Client: The target is the DUF4806 domain-containing protein from Clupeocephala, and the binder is a nanobody. Both chains are numbered sequentially from their first residue.

Target sequence: MGEMAEGRTPASGPATNQGPFPVQLPITNEEDFNEAEALLKTEAVRQKMIARLAMVGGTSSTCMIRRMLAAALTNGLACKFSWAGKAYKHSEAKLPFRDTCLQDCMFVASRQCDRKLTQQTFSDIVKNWLRYAPWRAGGLKKN

Starting nanobody: QVQLQESGGGLVQPGGSLRLSCAASGTTYRIYLMGWYRQAPGKERELVASITSNGYTIYAESVEGRFTISRDNVKNTLYLQMNSLKPEDTAMYYCRDEVRDSWGQGTQVTVSS

The two are predicted to dock like this:
């Protein structure tokens, strides 16, 4: 159990900054998503992602969370996800979003902006946004 | 499946240099987040450095400024340039595909007089 914590990147001293934010947003495909997930297991990167997402803002928590989702994922990639990983209409298996590092970063960032936000409210907003991705611009079922 | 093979280890005097290589095969196109780890006798394996597909790097504090991780995406090869080697750097060095959770078999680096 404690060995999971030892998988984190050790804290570096002042390191040479090698360009922009380590995860390119929005993420456009599954392979890049998997790389982002692996990198987000590093606490320093996780904190940078939380800070980046918290800057998105919005007029309400629902608006803010939707804007975070859109900033993080293209709609084409979003169509490949569901909350629990179940496919819609017998299409290919969906990727589960519930247990991702990115989902956790979004929830933490959202809580920084809305201290009363519950996990249930957050997850319901995300579930809904993922469910309707095919009917948005860049989705498979628009119109 | 990715298969990883390290090379370039050996015996070197303190202050010397070595360059490790890790050849990746069994993938059709691209390697992603890759890392070098090391394990000294009686110790747990520790991260030395990692690099993303875009070239963003992270280093352990103990090696920063002395080691350089790099990659050649055409050859699917990961490198670790190790300069100013110290006896404390003596370890078995492993490369890892962080996305696929695949490990190489390791290459020994020994730094001694």

Consultant: Everything said here about structure or binding is computed from predicted models; nobody has measured any of it.

Client: The first candidate carries T52R and Y56D, both in the binder's second CDR loop. Is it a gain, a loss or neutral for binding?

Consultant: A predicted loss, so the starting design stays the baseline. There, binder T52 sits against the target's L39 and binder Y56 against the target's P22. The variant's modelled pose is too uncertain to read new contacts. A plausible reason is that both edits put charge where the target offers greasy surface, though the pair can't be separated.

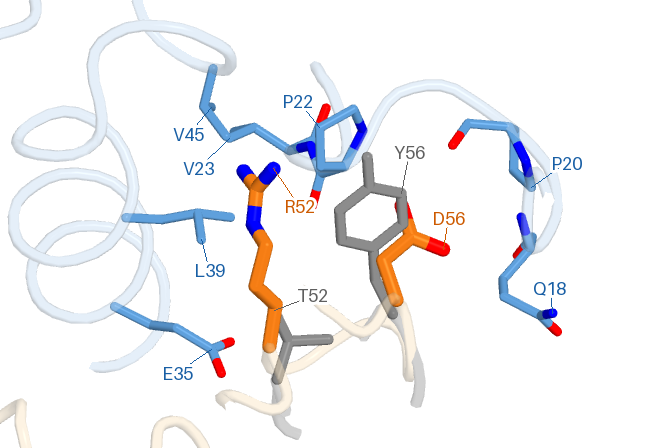
T52R and Y56D laid onto the earlier design's pose, with the old side chains in gray, the new ones in orange and target residues including P20, P22 and L39 in blue. Each close-up shows one of several predicted models, with close polar atoms joined by dashes; the discussion ignores those that don't recur across predictions.

Client: The next candidate pairs L33M, in the first CDR loop, with T52I, in the second. Does it leave the binder better or worse than the baseline?

Consultant: Worse, by prediction, and the baseline holds. Binder L33 bonds through its backbone to the target's E35 while its side chain rests on A38 and L39. Binder T52 also touches L39. No dependable contacts can be read for M33 or I52. Both replacements are greasy, so matching L39's character is evidently not enough; the extra bulk of I52 may crowd this spot, but that is a guess.

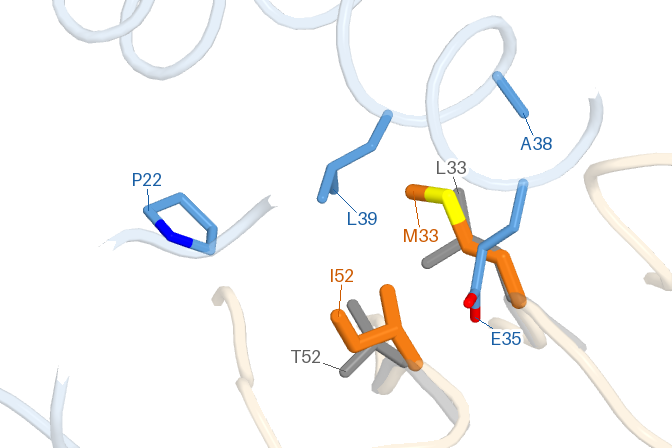
L33M and T52I laid onto the earlier design's pose, with target residues P22, E35, A38 and L39.

Client: Now Y32R in the first CDR loop, together with E98L in the third. Is this candidate an improvement over the baseline?

Consultant: Yes, a predicted improvement, and both edits carry forward into a new baseline. Binder Y32 lies against the target's E31 and E35. As R32 it still lies against E31, and it forms salt bridges with E31, D32 and E35. Position 98 is only marginally near the target's A38 before and after, and the whole pose moves somewhat. The likely reason is charge: a positive side chain now faces three acids. Losing the binder's own negative charge at E98 might help too, and this pair can't say how much.

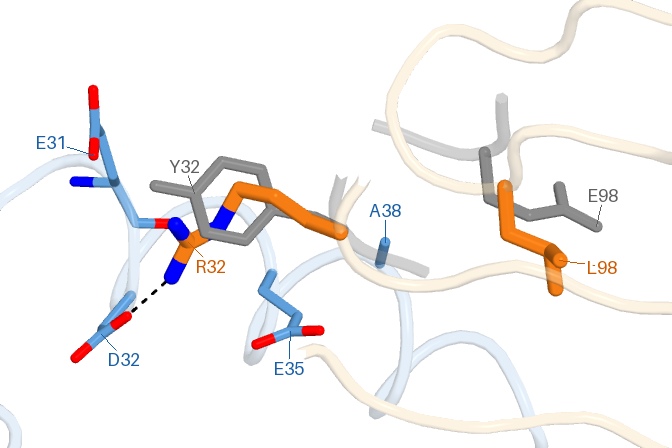
Y32R and E98L, with target residues E31, D32, E35 and A38.

Client: Starting from that baseline, the next candidate has R32I and S53T, the second of these in the second CDR loop. Does it let the binder engage the target more strongly?

Consultant: No, much less strongly, according to the prediction, so both edits are dropped. In the baseline, binder R32 holds its salt bridges to the target's three acids, and binder S53 hydrogen-bonds to E35 through both its backbone and its side chain. The variant gives no reliable pose to compare. Isoleucine can't form a salt bridge, which probably accounts for part of the drop. Whether the extra methyl group of T53 also hurts is unresolved.

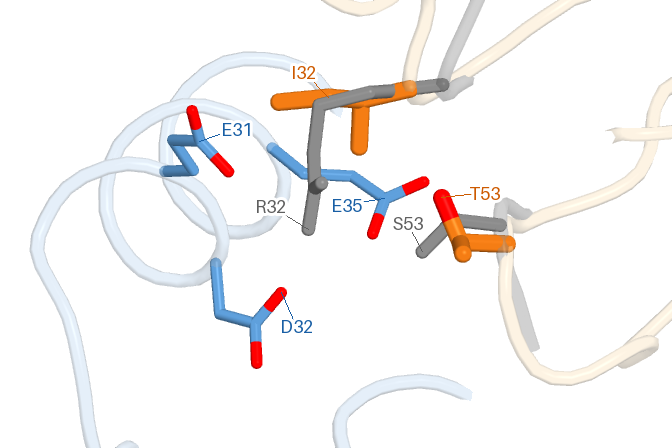
R32I and S53T laid onto the earlier design's pose, with target residues E31, D32 and E35.

Client: The next candidate trims two side chains, L33A and T52A. Gain, loss or neutral?

Consultant: A predicted gain, and both alanines join the baseline. Binder A33 keeps its backbone bond to the target's E35 and its contact with L39, giving up only A38. A52 still touches L39. The pose shifts, and new contacts appear nearby: the side chain of binder N54 bonds to the backbone of the target's F21, and binder Y56 reaches K48. Smaller side chains may let the two surfaces settle closer, an inference that covers the pair and not either edit alone.

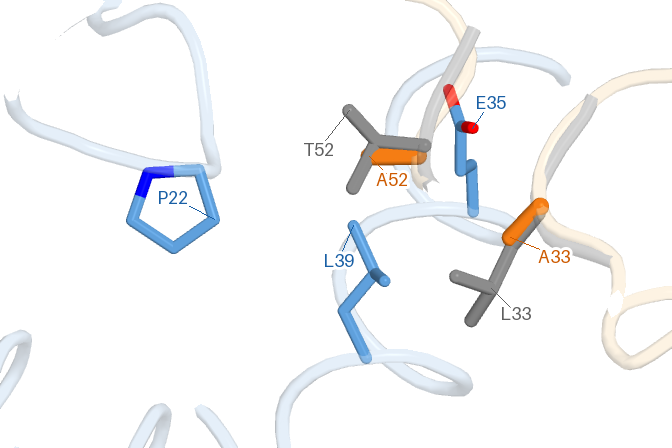
L33A and T52A, with the old binder laid onto the new pose and target residues P22, E35 and L39.

Client: Next come S53D and L98W, in the second and third CDR loops. Better or worse than the baseline?

Consultant: Far worse, by prediction, and the baseline is unchanged. Binder S53 makes its two kinds of hydrogen bond to the target's E35, while L98 is only loosely near A38. With both edits in place, the model settles on no trustworthy arrangement. D53 would put a negative charge beside the target's negative E35, so repulsion is a reasonable suspicion. The large tryptophan at 98 could be contributing as well.

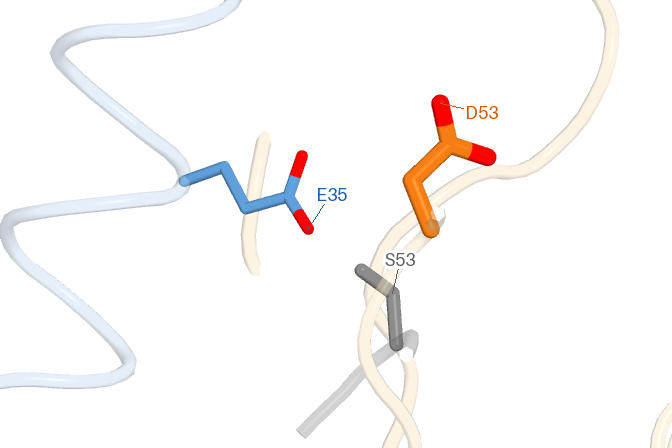
S53D, with target residue E35.

Client: Suppose position 53 gets the opposite charge: S53R, combined with its neighbor N54W. Is that an improvement over the baseline?

Consultant: No, it's a predicted step backward, and neither edit is kept. Binder R53 does form salt bridges with the target's D32 and E35, and the backbone bond to E35 survives. At position 54, however, the bond to the backbone of the target's F21 disappears, and W54 lies against Q24 instead. One reading is that the new charge pairs don't repay what the compact S53 and N54 provide together. Which edit costs more is unknown.

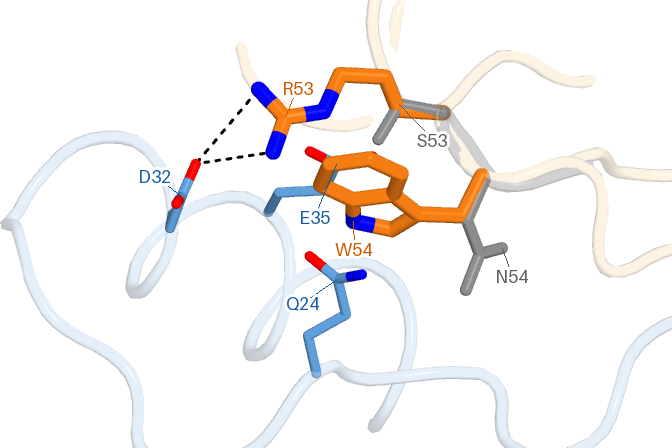
S53R and N54W, with the old binder laid onto the new pose and target residues Q24, D32 and E35.

Client: The next candidate revisits position 32 with R32I, this time alongside L98I. Does it engage the target more strongly?

Consultant: No, less strongly, by prediction, so R32 and L98 remain. This time there is a pose to read. Binder I32 has lost every salt bridge and is only marginally near the target's E35, while I98 now makes a proper contact with A38. That small greasy contact seems a poor exchange for the charge pairing with E31, D32 and E35.

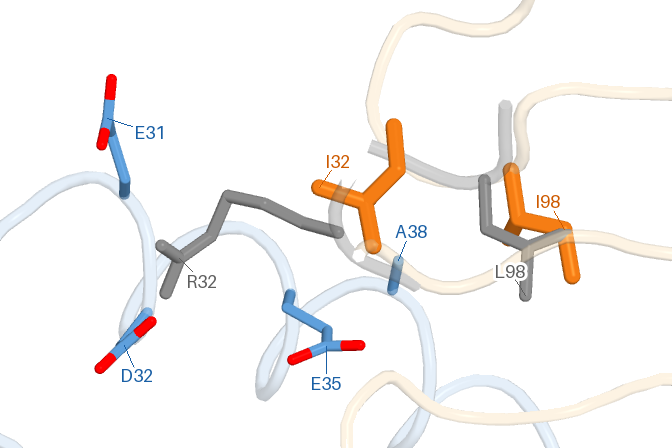
R32I and L98I, with target residues E31, D32, E35 and A38.

Client: Now T28N in the first CDR loop and A52S in the second. Gain, loss or neutral?

Consultant: Neutral, as predicted, and the baseline stays as it is. Binder position 28 has no lasting contact with the target as threonine or as asparagine. Position 52 touches the target's L39 either way. Serine is nearly as small as alanine, which may be why the swap passes unnoticed.

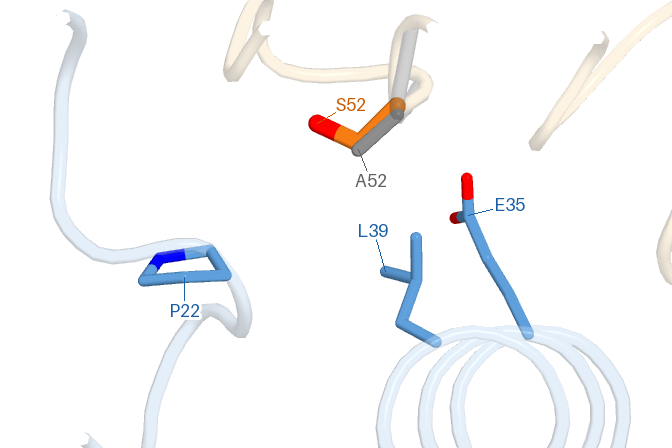
A52S, with the old binder laid onto the new pose and target residues P22, E35 and L39.

Client: The next candidate has A33V and I58N, the latter toward the end of the second CDR loop. Better or worse?

Consultant: Worse, the models say, so A33 and I58 stay. Binder V33 still lies against the target's E35 and L39, but the backbone bond to E35 is gone. N58 keeps its contact with T42. The bulkier valine may push the backbone out of bonding position; swapping greasy I58 for a polar residue could also cost something, and the two effects are not separated.

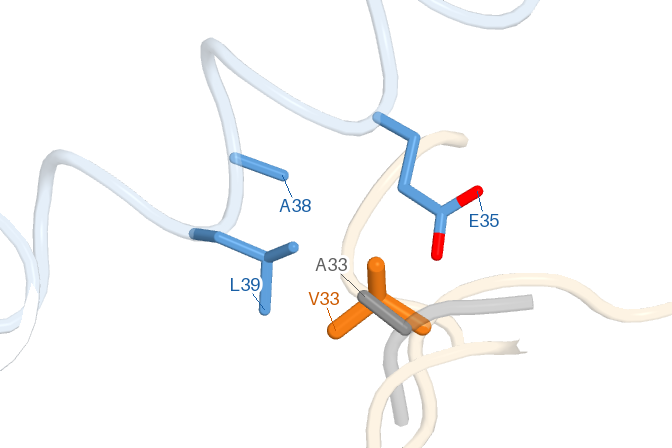
A33V and I58N as a candidate, shown at A33V with target residues E35, A38 and L39.

Client: What about two tyrosines, R32Y and L98Y? Is this candidate an improvement?

Consultant: No, it's a large step backward in the predictions, and both edits are rejected. Binder R32 gives up its salt bridges with the target's E31, D32 and E35, and L98 gives up its faint proximity to A38. No firm contacts can be read for either tyrosine. Tyrosine carries no positive charge to answer the acids, which fits the other losses at position 32, though Y98 may share the blame.

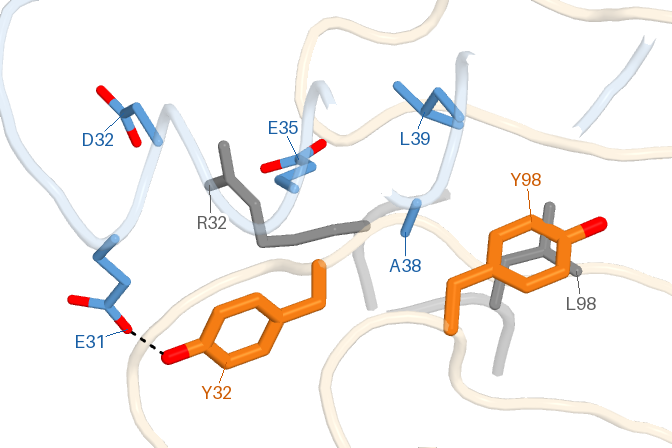
R32Y and L98Y, with target residues E31, D32, E35, A38 and L39.

Client: A single edit next: G55L, in the second CDR loop. Does it let the binder hold the target more strongly?

Consultant: No, about as strongly, by prediction, and G55 is retained. Neither the glycine nor the leucine makes a lasting contact with the target. A greasy side chain that finds no partner would be expected to add little.

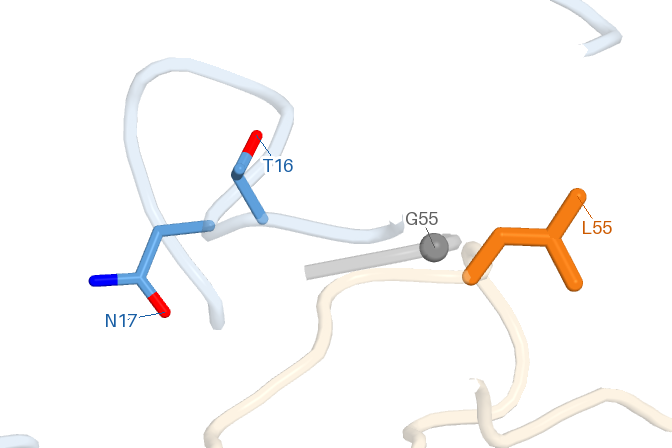
G55L, with target residues T16 and N17.

Client: The next candidate combines I51V and I58R, both in the second CDR loop. Gain, loss or neutral?

Consultant: Neutral, by prediction, with no change to the baseline. Binder position 51 has no steady target contact in either form. R58 keeps the contact with the target's T42 and adds a hydrogen bond to N17, while the pose shifts a little. The extra bond may simply be offset by the greasy character lost with isoleucine.

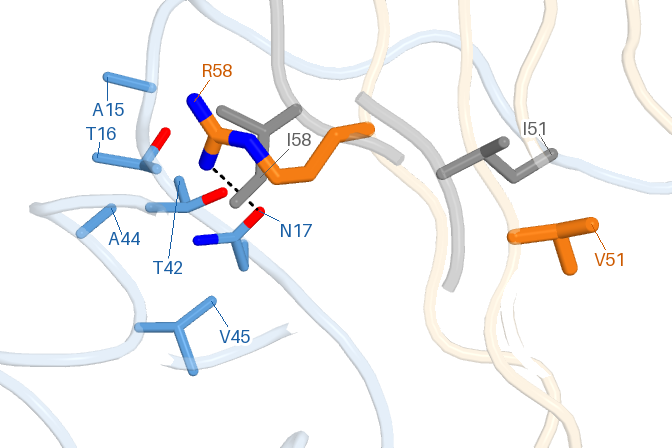
I51V and I58R, with target residues including N17, T42 and V45.

Client: Back to position 33, with A33K on its own. Better or worse than the baseline?

Consultant: Far worse, by prediction, and A33 stays. This edit stands alone, so the drop belongs to it. Binder A33 bonds through its backbone to the target's E35 and sits against E35 and L39; with K33 the model finds no dependable pose. Although lysine's charge is opposite to that of E35, its long side chain is probably too large for a place that suits alanine.

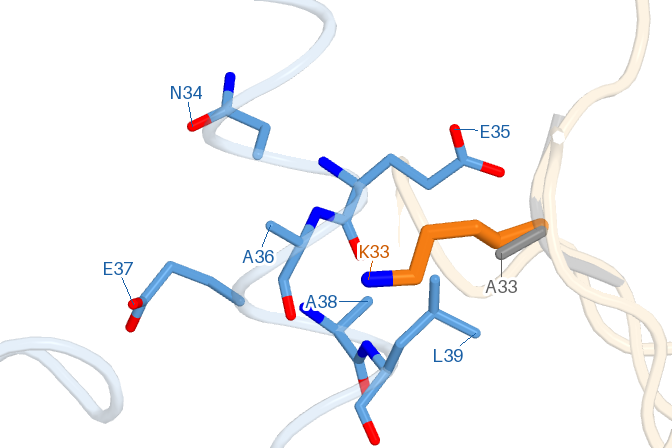
A33K laid onto the earlier design's pose, with target residues including N34, E35, A38 and L39.

Client: And Y56P alone, in the second CDR loop? Is that an improvement?

Consultant: No, a predicted step backward, so Y56 remains. Binder Y56 lies against the target's P22 and K48. P56 touches P20 and P22 but loses K48, and N54 no longer bonds to the backbone of F21. Some contacts appear elsewhere, with binder L47 reaching T42 and I58 reaching K48, yet they don't make up the difference. Proline lacks tyrosine's broad aromatic ring, a likely part of the cost.

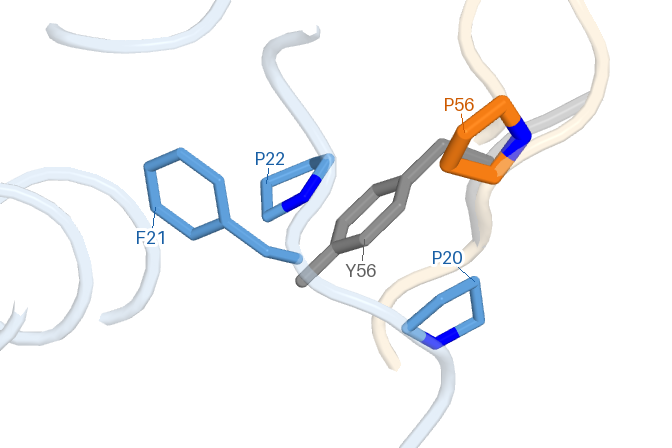
Y56P, with the old binder laid onto the new pose and target residues P20, F21 and P22.

Client: The next candidate has G55T and Y59V, again in the second CDR loop. Does it engage the target more strongly?

Consultant: No, about as strongly, the predictions suggest, and neither edit is adopted. Binder T55 comes only marginally near the target's Q18, where G55 has no steady contact. Position 59 has none before or after. The pose shifts, but with so little touching the target at these two positions, a flat result is unsurprising.

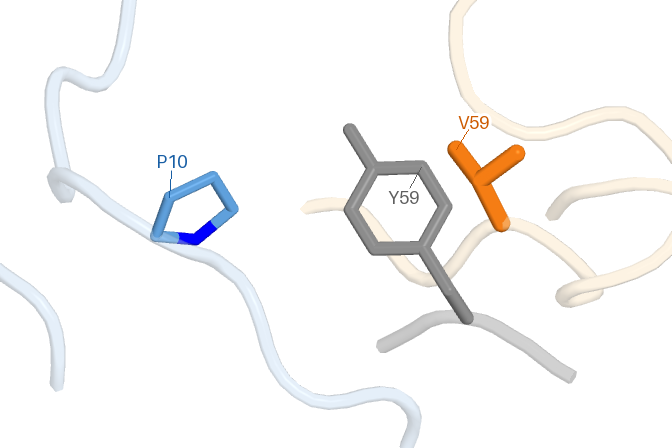
Y59V, with target residue P10.

Client: Now I31M alone, in the first CDR loop. Gain, loss or neutral?

Consultant: A predicted gain, and M31 enters the baseline. The contacts don't really explain it. Neither I31 nor M31 steadily touches the target; the one recorded addition is binder Y56 reaching the target's P20. Any benefit may be indirect, but how it arises is unclear.

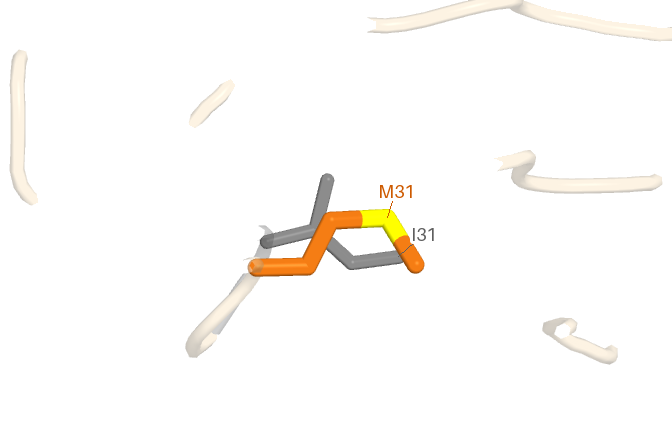
I31M, with the old binder laid onto the new pose and no target residue close enough to be drawn.

Client: The next candidate has T57I and I58L, neighbors in the second CDR loop. Better or worse than the baseline?

Consultant: Neither; predicted binding looks about equal, and the baseline is kept. Binder T57's side chain bonds to the backbone of the target's N17, and I57 loses that. The backbone-to-backbone bond with Q18 remains. At position 58, contact with T42 persists, while V45 is exchanged for A44. Keeping a greasy residue at 58 may help absorb the lost bond.

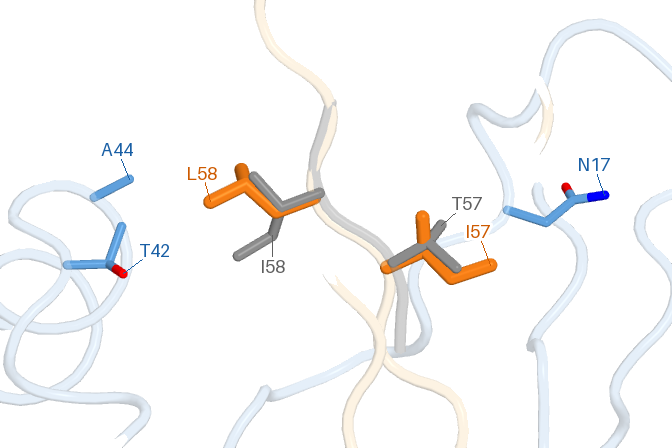
T57I and I58L, with the old binder laid onto the new pose and target residues N17, T42 and A44.

Client: That is the whole set. Which design finishes on top?

Consultant: The baseline carrying I31M, Y32R, L33A, T52A and E98L. It is predicted to bind far better than the starting design, with moderate confidence in its modelled interface.

Final nanobody: QVQLQESGGGLVQPGGSLRLSCAASGTTYRMRAMGWYRQAPGKERELVASIASNGYTIYAESVEGRFTISRDNVKNTLYLQMNSLKPEDTAMYYCRDLVRDSWGQGTQVTVSS

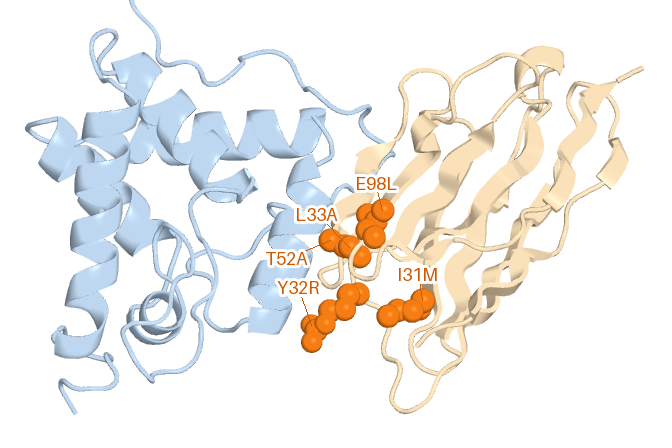
The whole final complex, with the target in pale blue, the binder in pale orange and the side chains that differ from the start as orange spheres.

Client: So what does this target want from a binder?

Consultant: The predictions favor a positive side chain at binder position 32, facing the target's acidic E31, D32 and E35. Arginine came in with a gain, and every candidate replacing it with isoleucine or tyrosine lost, though always with a second edit.

Next to it, position 33 wants to be small. Alanine lets the backbone bond to E35 and still touches L39; lysine alone is strongly disfavored, and valine fared worse in a pair. Position 52, also against L39, does well with alanine or serine, while arginine and isoleucine appeared only in losing pairs.

Serine at 53 and asparagine at 54 are best left alone. S53 bonds to E35, and N54 to the backbone of F21. Threonine, aspartate and arginine at 53 all came in losing pairs, the arginine together with tryptophan at 54, so the individual costs remain uncertain.

Position 56 needs a broad aromatic side chain against the proline-rich loop around P20 to P22 and against K48. Proline alone does worse there, and aspartate was part of a losing pair. Position 58 is more forgiving: leucine and arginine were neutral in their pairs, while asparagine came with a loss. T57's side-chain bond also seems dispensable, at least alongside I58L.

Position 55 tolerates change without reward. Methionine at 31 is favored for reasons the contacts don't show. Leucine at 98 is a reasonable default, but its alternatives were always tested beside another suspect edit. V99, which rests on N34 and E35, was never varied, so its importance is open.

Above all, avoid negative charge facing the acids, bulk at 33, and trading R32's charge for grease.